# Recognition of a helical surface on NreB by a minibinder

The target was the oxygen sensor histidine kinase NreB from Spirosomataceae, or possibly one domain of it.

Target sequence: MRTQKVQDKIARDLHDDVGSTLSSIAILTQVAKNQLANSPEKTQTLLNQISENAQEMLDNMSDIVWTNKTLNDNFEQLIIRMQEFTAKMLEPQNIEYQFNADESLKTIKWSSQKYYDFYMIFKEAINNVAKYAEAKTLTINLLKHQNLLILSIKDNGKGFDLHQQKMGNGIINMKKRAEQLKGFFSISSEIGSGTEIEVKIPISS

Starting binder sequence: HKSPIEIELDRQGERLDRAFSDAARAVEAEIRKARDGKRKRLLERNLRQTRDLQALAKRMVERLKAIIRELLRQSQ

This is the structural model for those sequences.
């Protein structure tokens, strides 16, 4: 059964990714111990870094479990999780947002990997708004057009000059994930005018 | 009953738990040596953080093992 080989590969890939993180935590813990007598302040900084790395890994594990549980579900569960993450990230910052999604998307069925890759693009985009945009409002549109799912995320924040700035790691990663999904990623931004990203993913591939 | 992946995760978890235990003992030793109240309070915060991280690391390893078990069970 094709599901067996996919699940085994996911388990091996997860073990490899987490193993690197566990090794990094062990090293940072030893560095923190070695600096303790000289600088409890530096030790606190290292412990905070370890906490952030561990929490990120736990969040990634939860995302993998969730996307795997929705293997046979429709797209509606993904939309619910996107809405929950948006509220979690933006409401504490008093950012007003609209989340609009076509009803026709509920019938989409994707592999666990495709759900995960798409969700990771969304998380990175929302994180960027929460951390960098200094926005007051955000509009999220999730639309079906022909065989394309179109995600747009537009904020009214400070923006940036695409001509003078190389893409950051987050934008590069979103673009790579979109390409893995056989889709297209675009970004437009101008200083003072906010930022808009758009991702177009083929529904049936 | 344990898969090779679970056995390796147990080893990694034990190594990590020992590292946190060693760090906690080092912090406790520094607390006993501390003569300045501000330094002592900072070290006590370091100790609490170290113990909290040790517990978090244990949960992380156990959560991962549960995920691996479920994925491998579904592949039967």
């Amino acid at each position: 059964m094709r599901t067996q080989k996919v699940q085994d590969k996911i388990a091996r890939d997860l073990h490899d990714d987490v193993g690197s993180t566990l090794s990094s935590i062990a090293i940072l813990t030893q560095v923190a111990k070695n600096q303790l007598a000289n600088s409890p302040e530096k030790t606190q900084t290292l412990l905070n870094q370890i906490s952030e790395n561990a929490q990120e890994m736990l969040d990634n594990m939860s995302d993998i479990v969730w996307t795997n549980k929705t293997l046979n579900d429709n797209f509606e569960q993904l939309i619910i999780r996107m809405q929950e993450f948006t509220a979690k990230m933006l409401e504490p910052q008093n950012i007003e947002y609209q989340f609009n999604a076509d009803e026709s998307l509920k019938t989409i069925k994707w592999s666990s990997q495709k759900y995960y890759d798409f969700y990771m693009i969304f998380k990175e985009a929302i994180n960027n708004v929460a951390k960098y945009a200094e926005a007051k409002t955000l509009t999220i549109n999730l639309l079906k057009h022909q065989n394309l799912l179109i995600l747009s995320i537009k904020d009214n924040g400070k923006g940036f000059d695409l001509h003078q700035q190389k893409m950051g790691n987050g934008i590069i990663n979103m673009k790579k994930r979109a390409e893995q999904l056989k889709g297209f990623f675009s970004i437009s931004s101008e200083i003072g005018s906010g930022t808009e990203i758009e991702v177009k993913i083929p529904i049936s591939s | 009953h344990k898969s090779p992946i679970e056995i390796e995760l147990d080893r990694q978890g034990e190594r990590l738990d020992r590292a946190f235990s060693d760090a906690a003992r080092a912090v406790e030793a520094e607390i006993r040596k501390a003569r300045d109240g501000k330094r002592k309070r900072l070290l006590e915060r370091n100790l609490r953080q170290t113990r909290d991280l040790q517990a978090l690391a244990k949960r992380m390893v156990e959560r991962l093992k549960a995920i691996i078990r479920e994925l491998l069970r579904q592949s039967q």

The site was almost entirely helical, mixing nonpolar residues such as Leu22, Leu47 and Met61 with polar ones such as His15, Thr29 and Gln44. The 76-residue minibinder lay against it with two helices. All structures and outcomes were computed, not measured in experiments. Each candidate was made from the best design so far and compared with it.

## 1. I5H

Ile5, early in the binder's first helix, rested against target His15. I5H could be called neutral for predicted binding and was not kept. Histidine met the same partner, suggesting that a ring could stand in for the branched chain.

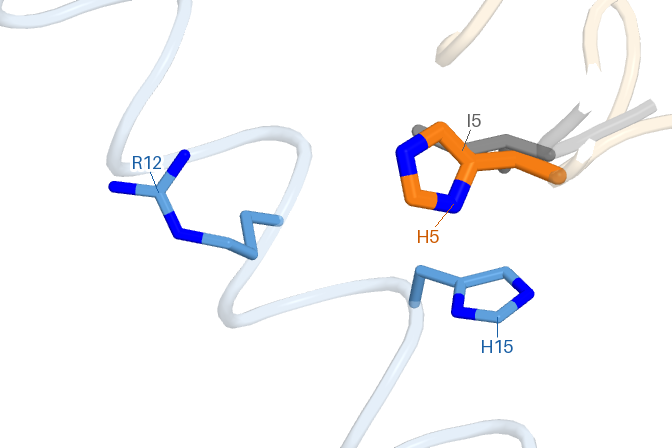
I5H near target Arg12 and His15, with the old side chain gray, the new one orange and target residues blue. In every panel, a dashed line is a polar contact in that particular model; a bond that most other predictions lack is treated as absent in the text.

## 2. L56W, R63Y and Q74H

In the binder's second helix, Leu56 touched target Ala54 and Leu58, Arg63 touched Met61, and Gln74 hydrogen-bonded to Asn68. Per the model, these mutations probably impaired recognition, and they were dropped. The binder could not be placed reliably, so no contacts were available to explain the loss.

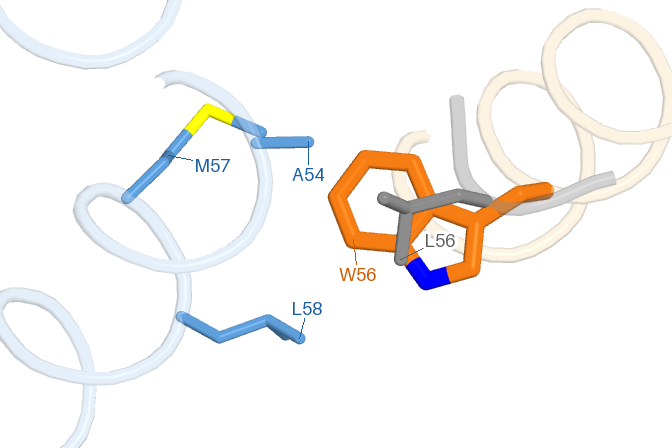
L56W near target Ala54, Met57 and Leu58.

## 3. A23L

Ala23, in the first helix, scarcely reached target Thr29 and Lys33. The A23L variant was predicted to bind far more strongly and became the best design so far. Leucine settled against target Thr29, Ala32 and Lys33, while binder Ala19 also gained contact with Thr29. The longer side chain probably filled space that alanine had left open, burying more nonpolar surface.

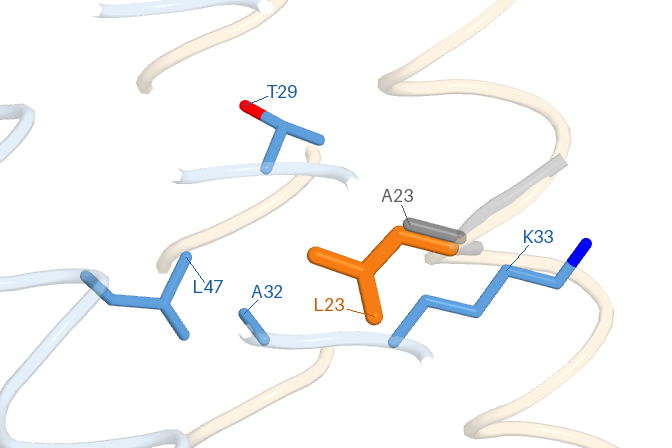
A23L near target Thr29, Ala32, Lys33 and Leu47.

## 4. L53N

Leu53, midway along the second helix, lay against target Leu47, Ile50 and Ser51. L53N left predicted affinity about equal and was not adopted. Asparagine still touched Ile50 and Ser51 and hydrogen-bonded to the backbone of Leu47, but binder Gln49 lost its hydrogen bonds to target Gln44 and Asn48. Gains and losses may have cancelled.

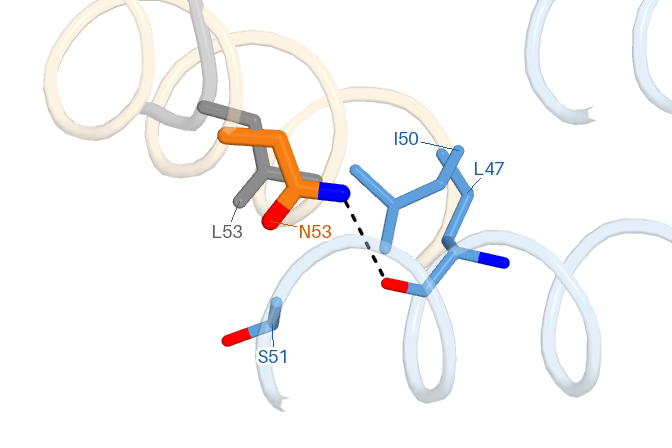
L53N near target Leu47, Ile50 and Ser51.

## 5. R63T

Binder Arg63 leaned on target Met61. R63T counted as neutral for modelled binding and was set aside. Threonine preserved the contact, which suggested that it did not depend on arginine's charge or length.

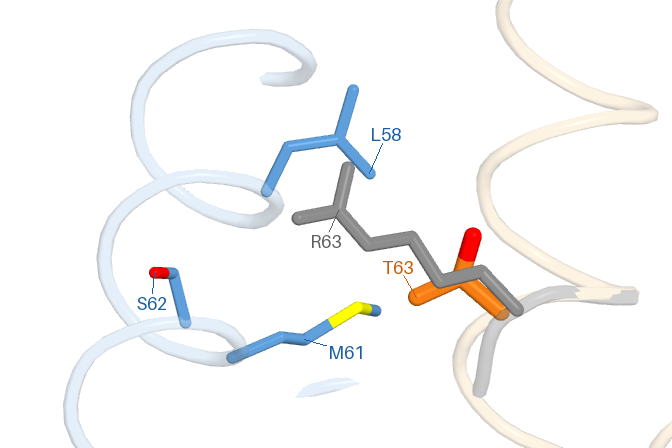
R63T near target Leu58, Met61 and Ser62.

## 6. Q49E, I67E and L72F

In the second helix, Gln49 hydrogen-bonded to target Gln44 and Asn48 and touched Leu47, Ile67 lay against Met61 and Val65, and Leu72 grazed Asp8 and Ala11. The model indicated severely impaired recognition, and the candidate was discarded.

Glu49 held only target Gln44, Glu67 hardly reached the surface, and Phe72 met target Thr3 and Gln7. The binder shifted, its first helix losing contacts with target His15 and Leu22. A charge facing nonpolar residues at position 67 was a plausible cause, though it was not tested alone.

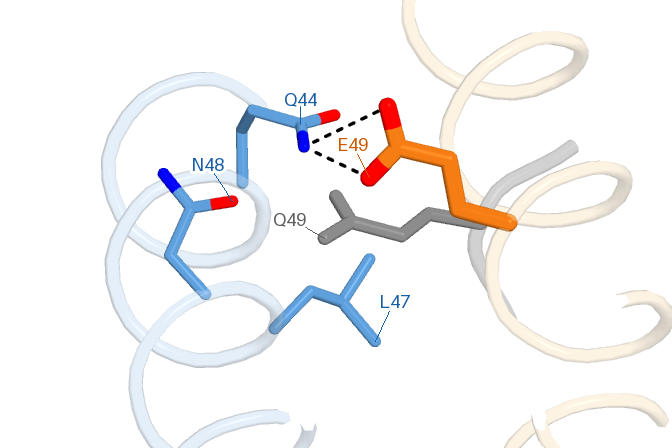
Q49E near target Gln44, Leu47 and Asn48.

## 7. Q74H

Gln74, near the binder's C-terminus, only brushed target Gln7 and Asn68 in the best design so far. The Q74H variant was expected to bind on par with that design and was not kept. Histidine just skimmed Gln7, as suited a peripheral position.

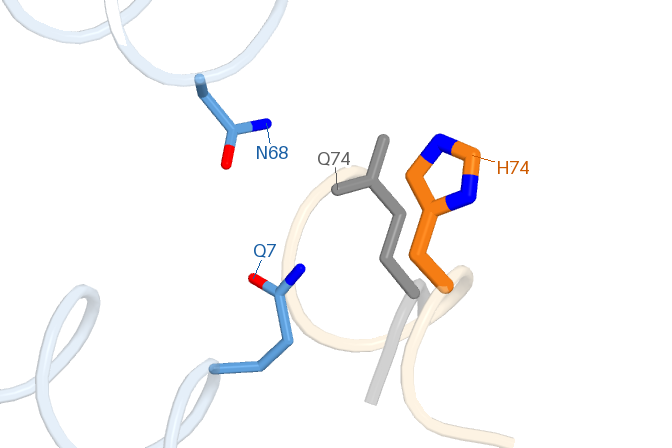
Q74H near target Gln7 and Asn68.

## 8. L64A

Leu64, in the second helix, contacted target Leu14, Val18 and Met61. L64A rendered the binder more potent in the prediction and was carried forward. Alanine touched only Val18, but binder Leu9 now reached that residue too, and binder Met60 gained target Thr21 and Leu22. Removing bulk may have let the surrounding side chains seat more closely.

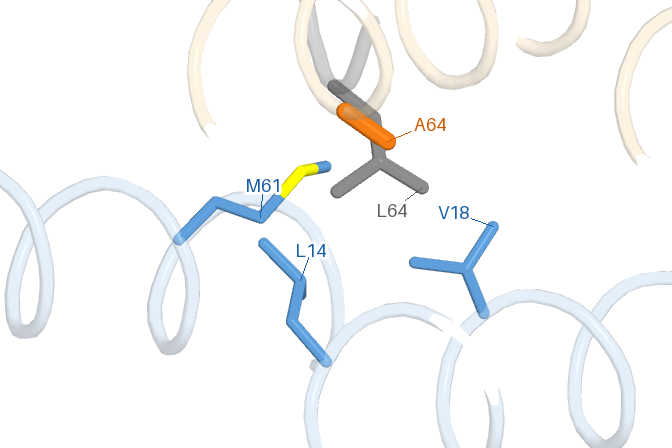
L64A near target Leu14, Val18 and Met61.

## 9. M60L

Binder Met60 nestled among target Thr21, Leu22, Ala54, Met57, Leu58 and Met61. M60L rated as neutral for predicted binding, and methionine stayed. Leucine lost Thr21 and Leu22 but held the others, apparently covering enough of this largely nonpolar patch.

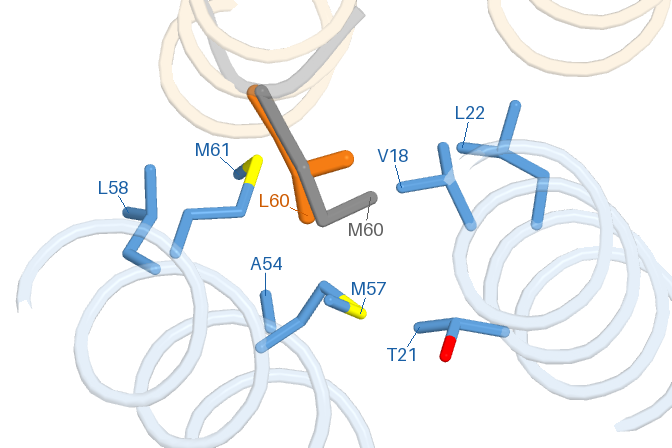
M60L near target Val18, Thr21, Leu22, Ala54, Met57, Leu58 and Met61.

## 10. V27I

Val27, in the first helix, touched target Leu36. According to the model, V27I probably left recognition intact, and it was not retained. Isoleucine met the same residue, its extra carbon finding no new partner.

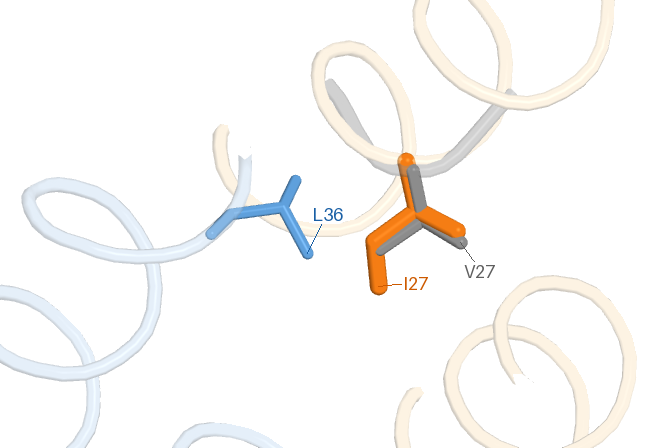
V27I near target Leu36.

## 11. I5Y, L53N and R63I

Binder Ile5 touched target His15, Leu53 touched Leu47, Ile50 and Ser51, and Arg63 touched Met61. This variant was predicted to bind more strongly, and all three mutations entered the best design so far.

Tyr5 spanned target Arg12 and His15, Asn53 again hydrogen-bonded to the Leu47 backbone, and Ile63 kept Met61. Since L53N alone had been neutral in an earlier design, tyrosine's wider reach was an attractive explanation, but isoleucine or the combination could also have been responsible.

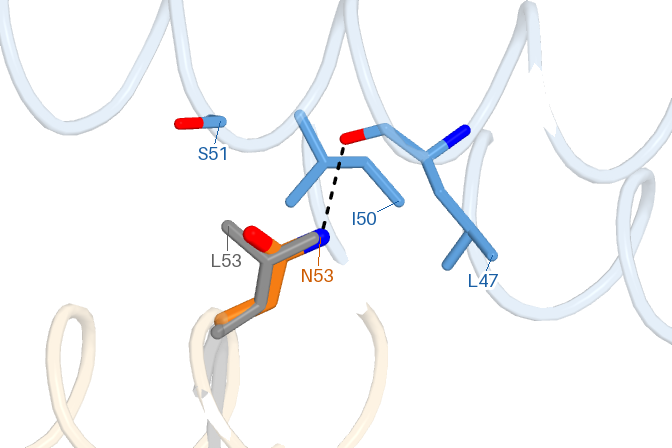
L53N near target Leu47, Ile50 and Ser51, with the old binder laid onto the new pose.

## 12. R45K, Q49S and L71P

Along the second helix, Arg45 touched target Gln44, Gln49 touched Leu47, and Leu71 covered Gln7, Ile10 and Ala11. The mutations lowered predicted affinity and were dropped. Lys45 and Ser49 kept their partners, with serine adding a hydrogen bond to Gln44, but Pro71 held only Gln7. Binder Ile68 also lost target Leu14 and His15. Proline, which lacks the backbone NH that stabilizes a helix, may have disturbed this end of the interface, although its effect was not isolated.

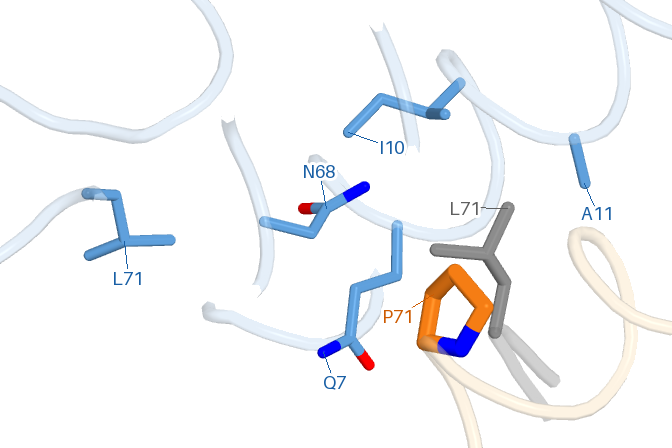
Binder mutation L71P near target Gln7, Ile10, Ala11, Asn68 and the target's own Leu71.

## 13. N46V, T50Y and R59Y

Asn46, in the second helix, hydrogen-bonded to target Gln44 and the Pro40 backbone while touching Thr43 and Leu47. Binder Thr50 grazed Leu47, and Arg59 had no consistent partner. The set was judged a loss for predicted binding and was not kept. Val46 touched only target Gln44, Tyr50 remained marginal, and Tyr59 reached target Leu58. Valine's side chain cannot form hydrogen bonds, a likely cost, though either tyrosine might have contributed.

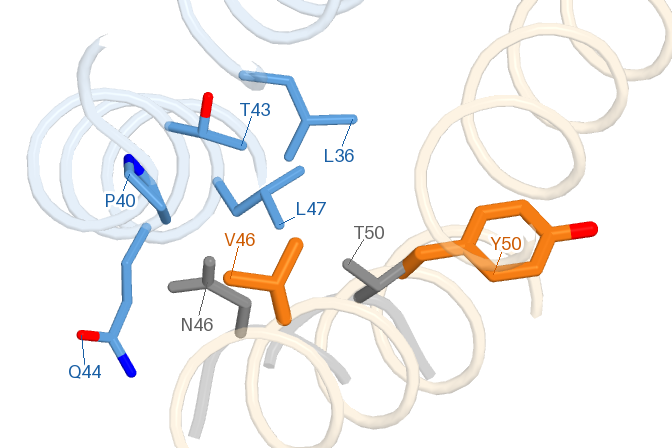
N46V and T50Y near target Leu36, Pro40, Thr43, Gln44 and Leu47.

## 14. A26L

Ala26, in the first helix, touched target Lys33. In the model, A26L probably left recognition unchanged, and alanine stayed. Leucine still met only Lys33, suggesting that there was no gap to fill as there seemed to be at position 23.

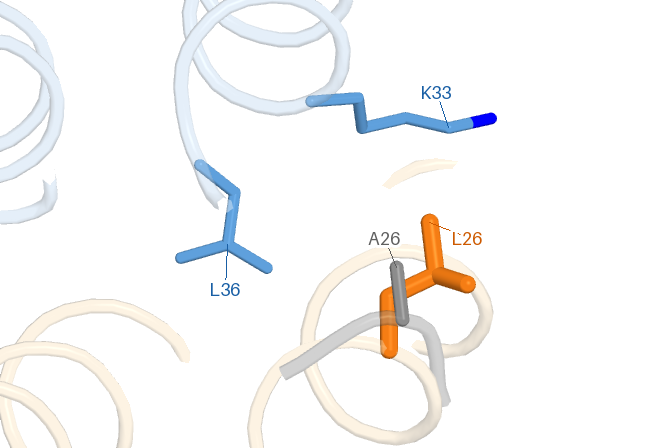
A26L near target Lys33 and Leu36.

## 15. L71Q

Binder Leu71 lay across target Gln7, Ile10 and Ala11. The L71Q variant was expected to bind more weakly and was rejected. Glutamine retained only Ile10, and binder Ser75 lost its hydrogen bond to target Asp8. Because glutamine suits helices well, the result pointed to a need for nonpolar packing here.

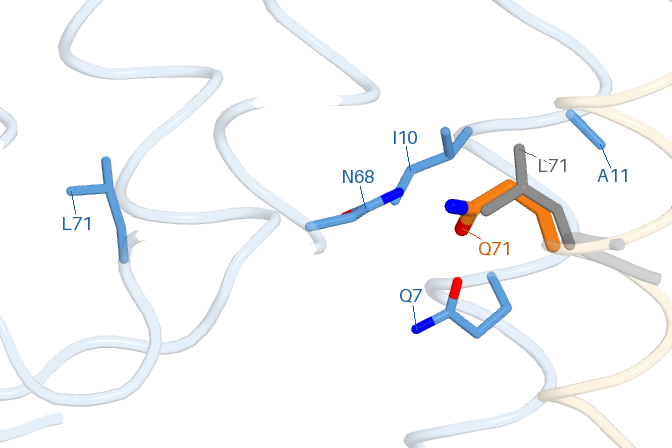
Binder mutation L71Q near target Gln7, Ile10, Ala11, Asn68 and the target's own Leu71.

## The resulting design

Candidate 11 ranked highest overall. It carried I5Y, A23L, L53N, R63I and L64A, and was predicted to bind far better than the starting design, with a confidently modelled interface.

Final sequence: HKSPYEIELDRQGERLDRAFSDLARAVEAEIRKARDGKRKRLLERNLRQTRDNQALAKRMVEIAKAIIRELLRQSQ

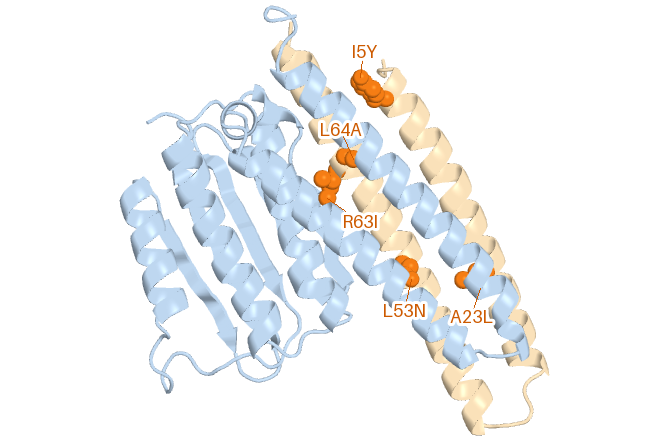
The whole final complex, with the target pale blue, the binder pale orange and the side chains that differ from the start as orange spheres.

## What the target favored

The predictions favored a long, mostly nonpolar binder face. Leu16, Phe20 and Leu23 covered the target from Ile25 to Lys33, Met60 bridged target Leu22 and Met61, and Ile67, Ile68 and Leu71 held the end near target Ala11 and Leu14. Side-chain size had to suit the location: leucine was much better than alanine at binder position 23, whereas alanine was better than leucine at 64. Position 71 preferred leucine to glutamine, and position 60 accepted methionine or leucine.

Support for Tyr5, Asn53 and Ile63 applied to them as a group, and the case for a hydrogen-bonding asparagine at 46 also rested on combined mutations. Positions 26, 27 and 74 were indifferent to the single changes tried. The predictions argued against a polar side chain at 71 and, less certainly, against proline there, a charge at 67 or valine at 46.